# Refining a minibinder against a Salinibacter ruber mobilization protein

The target was a plasmid mobilization protein from Salinibacter ruber, or possibly one domain of it. Its binding site lay along helices, where leucines, valines, isoleucines and alanines were interspersed with polar and charged residues.

Target sequence: MAKKDQQLTVRVSEEEKREIERRAGAAGRSVSRYLAEAGLSDDGQMEEEKRAELMEELGDILEELQAIGTNVNQIAYRLNARKPVPPEAVERAAEAVEQASDVVIEAIEEVA

The starting design was a helical minibinder of 74 residues: MDIAERKEKLWEAFEQPGDDPSSEEIIEILKELKEVREESKKASPEDRIEWLILEVVLLIELAKKLKDLKVKRR

Predicted starting complex, target first:
């Protein structure tokens, strides 16, 4: 742990001081530690909003991936039947897969 | 391992219900995805479509496990 050689000073009302002391005590922490941890952490509401946004993004990318998979399977069926496939169709599918992959990888990095 | 064998293993994994996602499972799928992407870039255009199928399967599995992980944590 880094040395604790810095100090913050705040002015609070008597009521605020009592409530902060009560919350720190209920958490089993000193007032100093309680305030430092509270000031350094996100609140639970912000965490829920970030989680909901991630869930929506993952749902959207799953729908995109299913559409891409259908397109890729159609291309595969045509190639297996030895029918012509435009080269740009394979290239567009590859680009869509790469873009979807980047979104999923970024989501993993946000969780880690 | 060839493309067909990898596809079969992945489809078998999708058919097995009830596994709890873990960081290790996600990391292993991500490593597989990175390898498949490298092979896809090297492949001829005719072979690339089979690699792309595998990439999509891996991405779907990854996204599903990420959703399951976040639901279970809260």
């Amino acid at each position: 742990m880094a040395k604790k050689d810095q100090q913050l000073t705040v002015r609070v009302s008597e009521e605020e001081k009592r409530e902060i002391e009560r919350r720190a005590g209920a958490a089993g922490r000193s007032v100093s530690r309680y305030l430092a941890e509270a000031g350094l952490s996100d609140d639970g509401q912000m965490e829920e909003e970030k989680r909901a946004e991630l869930m929506e993004e993952l749902g959207d990318i799953l729908e995109e991936l299913q559409a891409i998979g259908t397109n890729v399977n159609q291309i595969a069926y045509r190639l297996n039947a030895r029918k012509p496939v435009p080269p740009e169709a394979v290239e567009r599918a590859a680009e869509a897969v790469e873009q979807a992959s980047d979104v999923v990888i970024e989501a993993i990095e946000e969780v880690a | 391992m060839d493309i067909a064998e990898r596809k079969e293993k992945l489809w078998e994994a999708f058919e097995q219900p009830g596994d709890d996602p873990s960081s290790e499972e996600i990391i292993e799928i991500l490593k597989e995805l990175k390898e498949v992407r490298e092979e896809s870039k090297k492949a001829s255009p005719e072979d690339r479509i089979e690699w792309l199928i595998l990439e999509v399967v891996l991405l779907i599995e990854l996204a599903k496990k990420l959703k399951d992980l976040k639901v279970k944590r809260r």

All structures here were computed rather than measured, so every effect on binding should be read as a prediction.

Each round applied three substitutions to the best design so far, called the incumbent. Because they arrived together, any explanation that singles one out is an inference.

## Round 1

Proline 45 to arginine, leucine 59 to valine and isoleucine 60 to glutamate came first. Under these substitutions, the interface was predicted to become stronger.

All three sat in the binder's third helix. Arg45 settled against target Val90, which proline had only grazed. Val59 kept leucine's contacts with target Leu65, Ser101 and Val104, while Glu60 merely brushed the target where isoleucine had rested on Leu65. Nearby, binder Leu33 and Arg37 reached target Ile105. Better seating of the helices may have helped, and the variant became the incumbent.

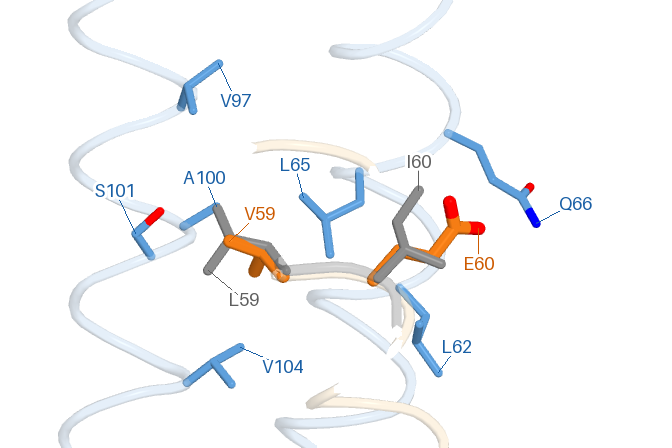
Leucine 59 to valine and isoleucine 60 to glutamate, with old side chains gray, new ones orange, and target residues including Leu65, Ser101 and Val104 blue. Only one of the repeated predictions is pictured each time, with dashes for its possible hydrogen bonds; the text follows the consensus of the predictions, so the two can differ.

## Round 2

The variant carrying glutamate 55 to arginine, leucine 66 to glutamine and lysine 70 to alanine was modelled as a far weaker binder than the incumbent.

It could not be placed reliably on the target. Glu55 had hydrogen-bonded to target Ser101, Leu66 had lain against target Leu58 and Ile108, and Lys70 had reached target Met55 and Val111. A polar glutamine probably suited that greasy patch poorly, and alanine offered little reach.

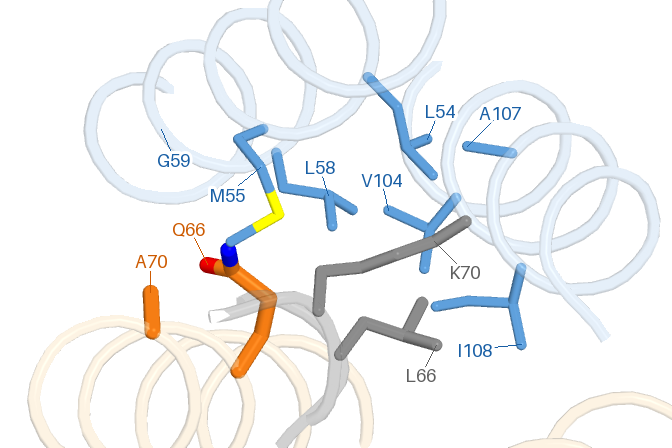
Leucine 66 to glutamine and lysine 70 to alanine, near target Met55, Leu58 and Ile108.

## Round 3

Arginine 37 to tyrosine, glutamate 46 to glutamine and leucine 52 to alanine gave a variant expected to bind much less avidly than the incumbent.

No dependable complex emerged. Arg37, in the second helix, had formed salt bridges with target Glu98 and Asp102, which neutral tyrosine could not replace. Leu52 had covered target Ala94 and Val97, so alanine may have left a gap. Glu46 had made no lasting contact.

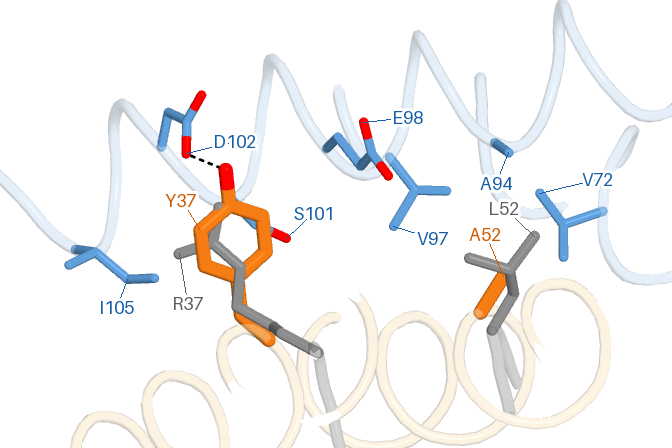
Arginine 37 to tyrosine and leucine 52 to alanine, near target Ala94, Val97, Glu98 and Asp102.

## Round 4

With arginine 37 to histidine, valine 56 to phenylalanine and lysine 70 to tryptophan in place, computed binding was far weaker than for the incumbent.

Phe56 extended beyond target Val97 to Leu65, Ile68, Gly69 and Val72, and Trp70 added target Arg51, Leu54 and Leu58. However, His37 lost arginine's salt bridges, and binder Ile26 and Arg45 lost packing contacts. Touching more residues was not enough, perhaps because the charge mattered more or the large rings disturbed the fit.

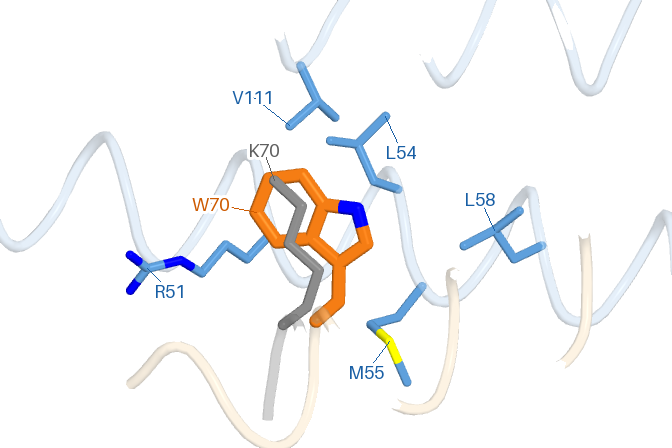
Lysine 70 to tryptophan, beside target Arg51, Leu54, Met55, Leu58 and Val111.

## Round 5

With lysine 41 to glutamine, arginine 48 to glutamine and arginine 73 to glutamate, the modelled association seemed to deteriorate sharply.

The binder's placement became uncertain. Lys41 had paired with target Glu98 and Arg48 with target Glu91, whereas Arg73 had no regular partner. Each substitution removed a positive charge, plausibly reducing attraction to this acidic target.

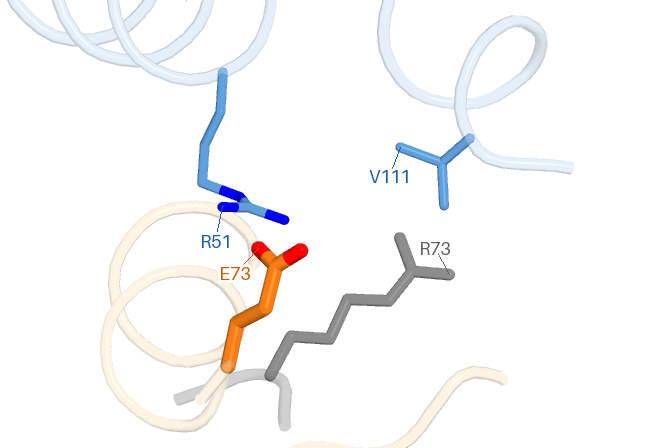
Arginine 73 to glutamate, overlaid on the earlier design's pose near target Arg51 and Val111.

## Round 6

After glutamate 55 to isoleucine, alanine 63 to threonine and lysine 67 to glutamine, predicted affinity probably stayed level with the incumbent's.

Ile55 still touched target Val97, giving up the hydrogen bond to target Ser101 but also removing a like charge near target Glu98. Those effects may have cancelled. Thr63 added target Leu58, and Gln67 preserved lysine's contacts with target Met55 and Leu58. The incumbent was retained.

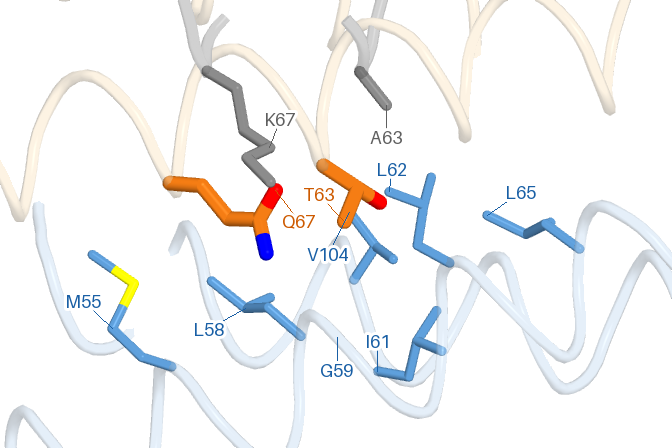
Alanine 63 to threonine and lysine 67 to glutamine, facing target Met55, Leu58 and Leu62.

## Round 7

Under isoleucine 53 to proline, glutamate 60 to glutamine and alanine 63 to proline, the interface was predicted to become much weaker.

Ile53 had rested on target Val72 and Ala63 on target Leu62, while Glu60 had been marginal. The variant had no trustworthy bound arrangement. Proline lacks the backbone hydrogen that helices use for bonding, so two prolines within the main binding helix probably distorted it.

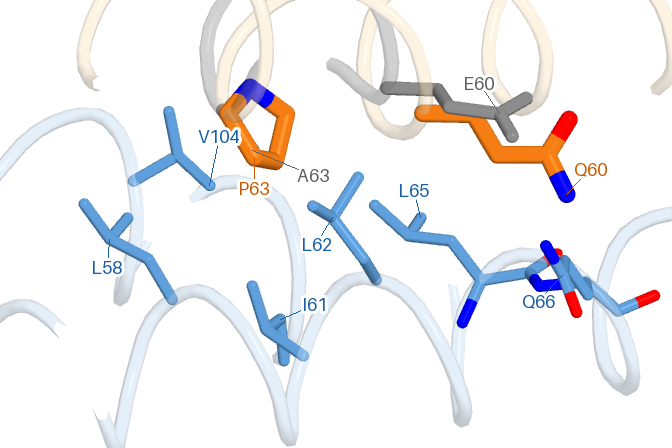
Alanine 63 to proline and glutamate 60 to glutamine, superimposed on the earlier pose near target Leu62, Leu65 and Gln66.

## Round 8

The variant combining leucine 52 to alanine, glutamate 60 to leucine and arginine 73 to glutamine was computed to be a much weaker binder than the incumbent.

Its position on the target was unresolved. Of the replaced residues, only Leu52 had been firmly engaged, against target Ala94 and Val97. Its shortening had also featured in round 3, making lost hydrophobic bulk the leading suspect.

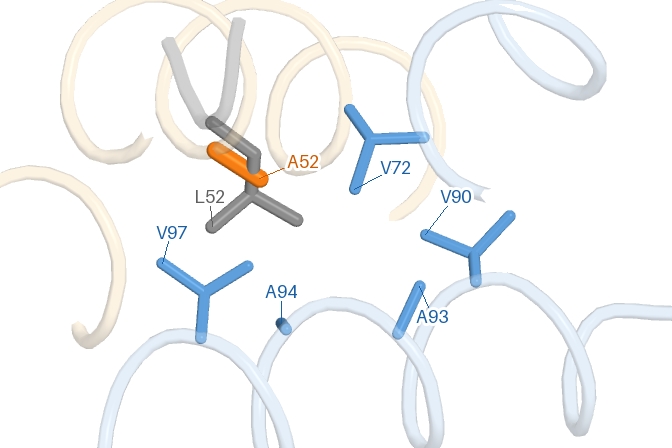
Leucine 52 to alanine, opposite target Ala93, Ala94 and Val97.

## Round 9

Glycine 18 to proline, lysine 31 to aspartate and lysine 70 to valine gave a variant expected to bind more avidly than the incumbent.

Val70 kept target Met55 and exchanged target Val111 for Arg51 and Leu54. Binder Leu66 also gained target Ala107, and binder Val71 gained target Met55. A compact, uncharged side chain may have suited this hydrophobic patch beside an arginine. Positions 18 and 31 made no persistent target contact, although proline could have stiffened its loop. All three substitutions were carried forward.

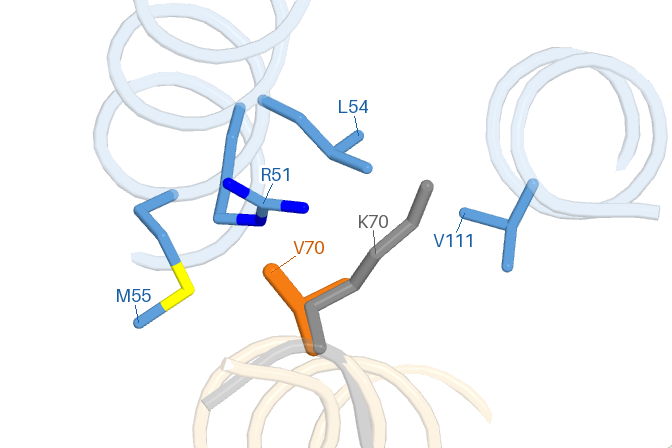
Lysine 70 to valine, among target Arg51, Leu54, Met55 and Val111.

## Round 10

With arginine 45 to isoleucine, valine 59 to leucine and lysine 67 to glutamine in place, predicted binding was about the same as for the incumbent.

Ile45 met target Pro87 and Val90 just as arginine had, and Leu59 kept valine's partners. Gln67 retained target Met55 and added Leu58. These positions apparently accepted different side chains that supplied similar packing. The substitutions were not kept.

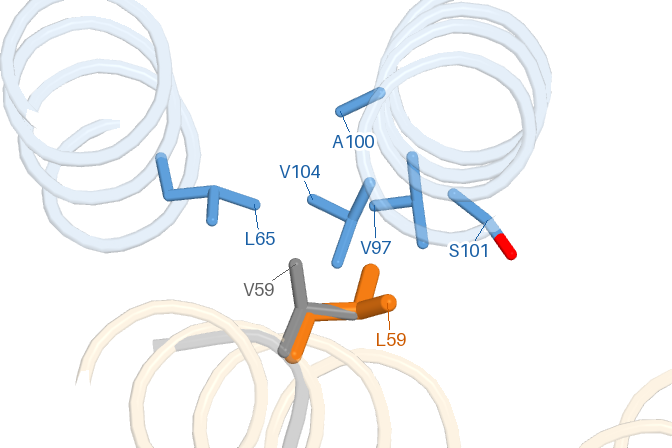
Valine 59 to leucine, beside target Leu65, Ser101 and Val104.

## Round 11

With leucine 66 to tyrosine, valine 71 to alanine and arginine 74 to serine, the modelled association seemed to improve.

Tyr66 held on to target Leu58 and Ile108 and traded Ala107 for Leu54, while Ala71 still touched target Met55. At the binder's tip, Arg74 had sat close to the like-charged target Arg51, and Ser74 now rested against that residue. Both the broad aromatic ring and relief of repulsion could have contributed. This variant became the incumbent.

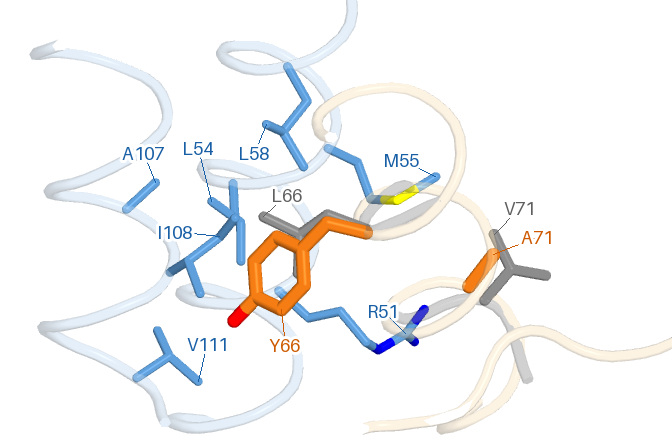
Leucine 66 to tyrosine and valine 71 to alanine, near target Leu54, Met55, Leu58 and Ile108.

## Round 12

After isoleucine 26 to glutamate, leucine 33 to tyrosine and alanine 71 to asparagine, predicted affinity sank far below the incumbent's.

Glu26 abandoned isoleucine's contact with target Ile108. Tyr33 kept target Ile105 and hydrogen-bonded to target Ser101, but binder Glu55 lost its own bond to that serine. Asn71 stayed on target Met55. Replacing a hydrophobic contact with a charge, perhaps alongside crowding by tyrosine, may have unsettled the second helix.

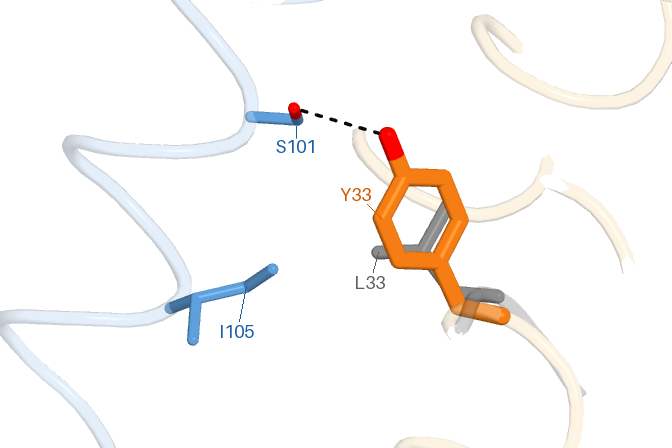
Leucine 33 to tyrosine, next to target Ser101 and Ile105.

## Round 13

Under lysine 41 to glutamine, glutamate 55 to methionine and lysine 67 to threonine, the interface was predicted to become weaker.

Position 41 only skimmed target Glu98 before and after. Met55 of the binder kept target Val97 but lacked the bond to target Ser101, a loss tolerated in round 6. Thr67 no longer reached target Leu58, and neither did binder Tyr66, so uncovering that leucine seemed the likelier cause.

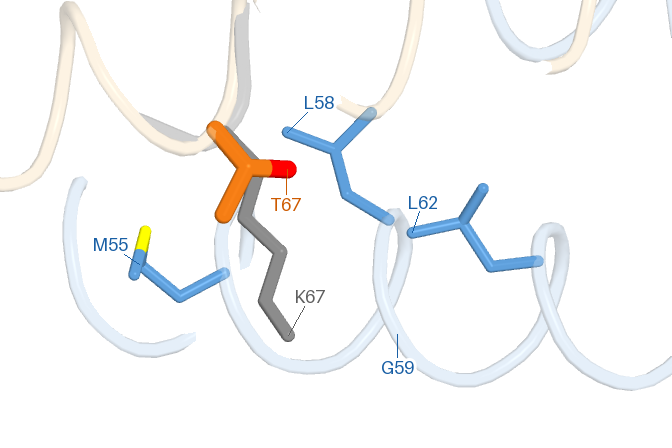
Lysine 67 to threonine, facing target Met55, Leu58 and Leu62.

## Round 14

The variant with leucine 30 to lysine, leucine 52 to phenylalanine and lysine 67 to isoleucine was modelled as a far weaker binder than the incumbent.

Without a convincing complex, only the old contacts offered clues. Leu30 had leaned on target Ile105, an unpromising neighbor for a charge. Phenylalanine may have overfilled leucine's space beside target Ala94 and Val97, and branched Ile67 may not have spanned target Met55 and Leu58 as lysine had.

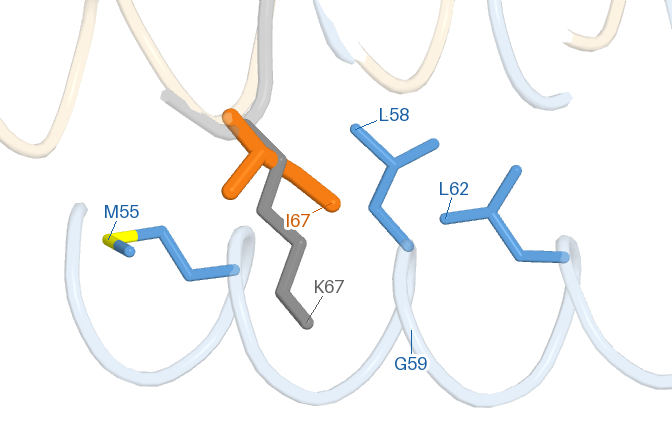
Lysine 67 to isoleucine, near target Met55, Leu58, Gly59 and Leu62.

## Round 15

Arginine 45 to tryptophan, arginine 48 to phenylalanine and alanine 63 to glutamate produced a variant expected to bind far less avidly than the incumbent.

It found no clear docking position. Arg45 had only brushed target Pro87, but Arg48 had supplied the salt bridge to target Glu91. Ala63 had nestled against target Leu62 and Val104, where a larger, charged glutamate was probably costly to bury.

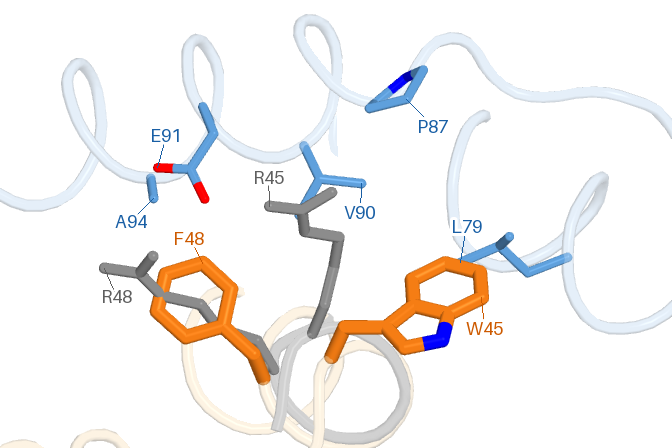
Arginine 48 to phenylalanine and arginine 45 to tryptophan, laid over the earlier pose near target Pro87, Val90 and Glu91.

## Round 16

With arginine 37 to glutamate, glutamate 55 to glutamine and tyrosine 66 to glutamate in place, computed binding was much weaker than for the incumbent.

The new contacts could not be assigned reliably. Arg37 had paired with target Asp102, so reversing its charge probably turned attraction into repulsion. Glu66 replaced a ring that had covered target Leu54, Leu58 and Ile108. Gln55, still capable of hydrogen bonding, seemed the mildest change.

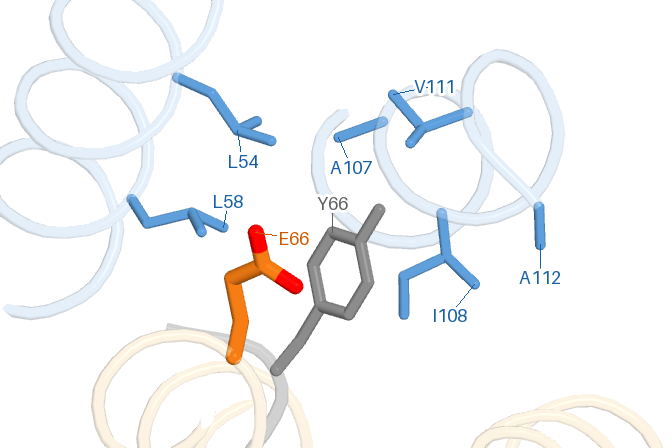
Tyrosine 66 to glutamate, overlaid on the earlier pose beside target Leu54, Leu58 and Ile108.

## What the predictions favored

The best design came from round 11 and was predicted to bind far better than the start. It combined the substitutions of rounds 1, 9 and 11: Pro18, Asp31, Arg45, Val59, Glu60, Tyr66, Val70, Ala71 and Ser74.

Final sequence: MDIAERKEKLWEAFEQPPDDPSSEEIIEILDELKEVREESKKASREDRIEWLILEVVLVEELAKKYKDLVAKRS

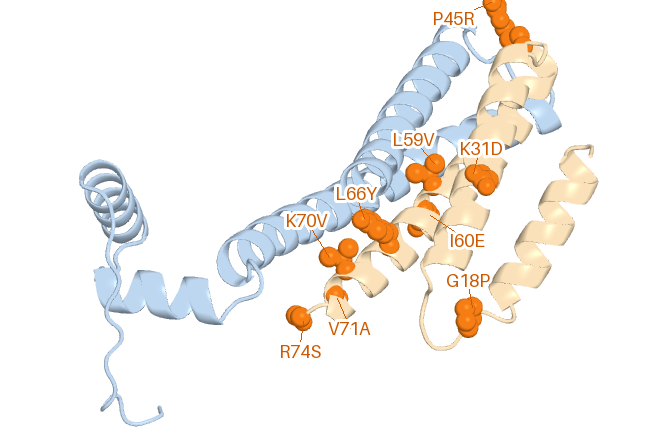
The final complex, with the target pale blue, the binder pale orange and side chains that differ from the start as orange spheres.

The predictions favored a hydrophobic stripe along the binder's third helix, formed by Ile49, Leu52, Ile53, Val56, Val59, Leu62, Ala63, Tyr66 and Val70. Size appeared to matter, with leucine at 52, valine or leucine at 59, a small residue at 63, a broad, mostly nonpolar one at 66 and a compact one at 70. Lysine or glutamine served at 67. On the second helix, Ile26, Leu30 and Leu33 supplied nonpolar cover for target Ile105 and Ile108.

Beside that stripe, the models favored positive charges, with binder Arg37, Arg48 and Lys34 facing target Asp102, Glu91 and Glu109 respectively, and neutral side chains near target Arg51. They disfavored variants that removed the arginines at 37 or 48, put charges into the hydrophobic contacts, placed bulky rings at 52 or 56, or introduced proline into the middle of the binding helix.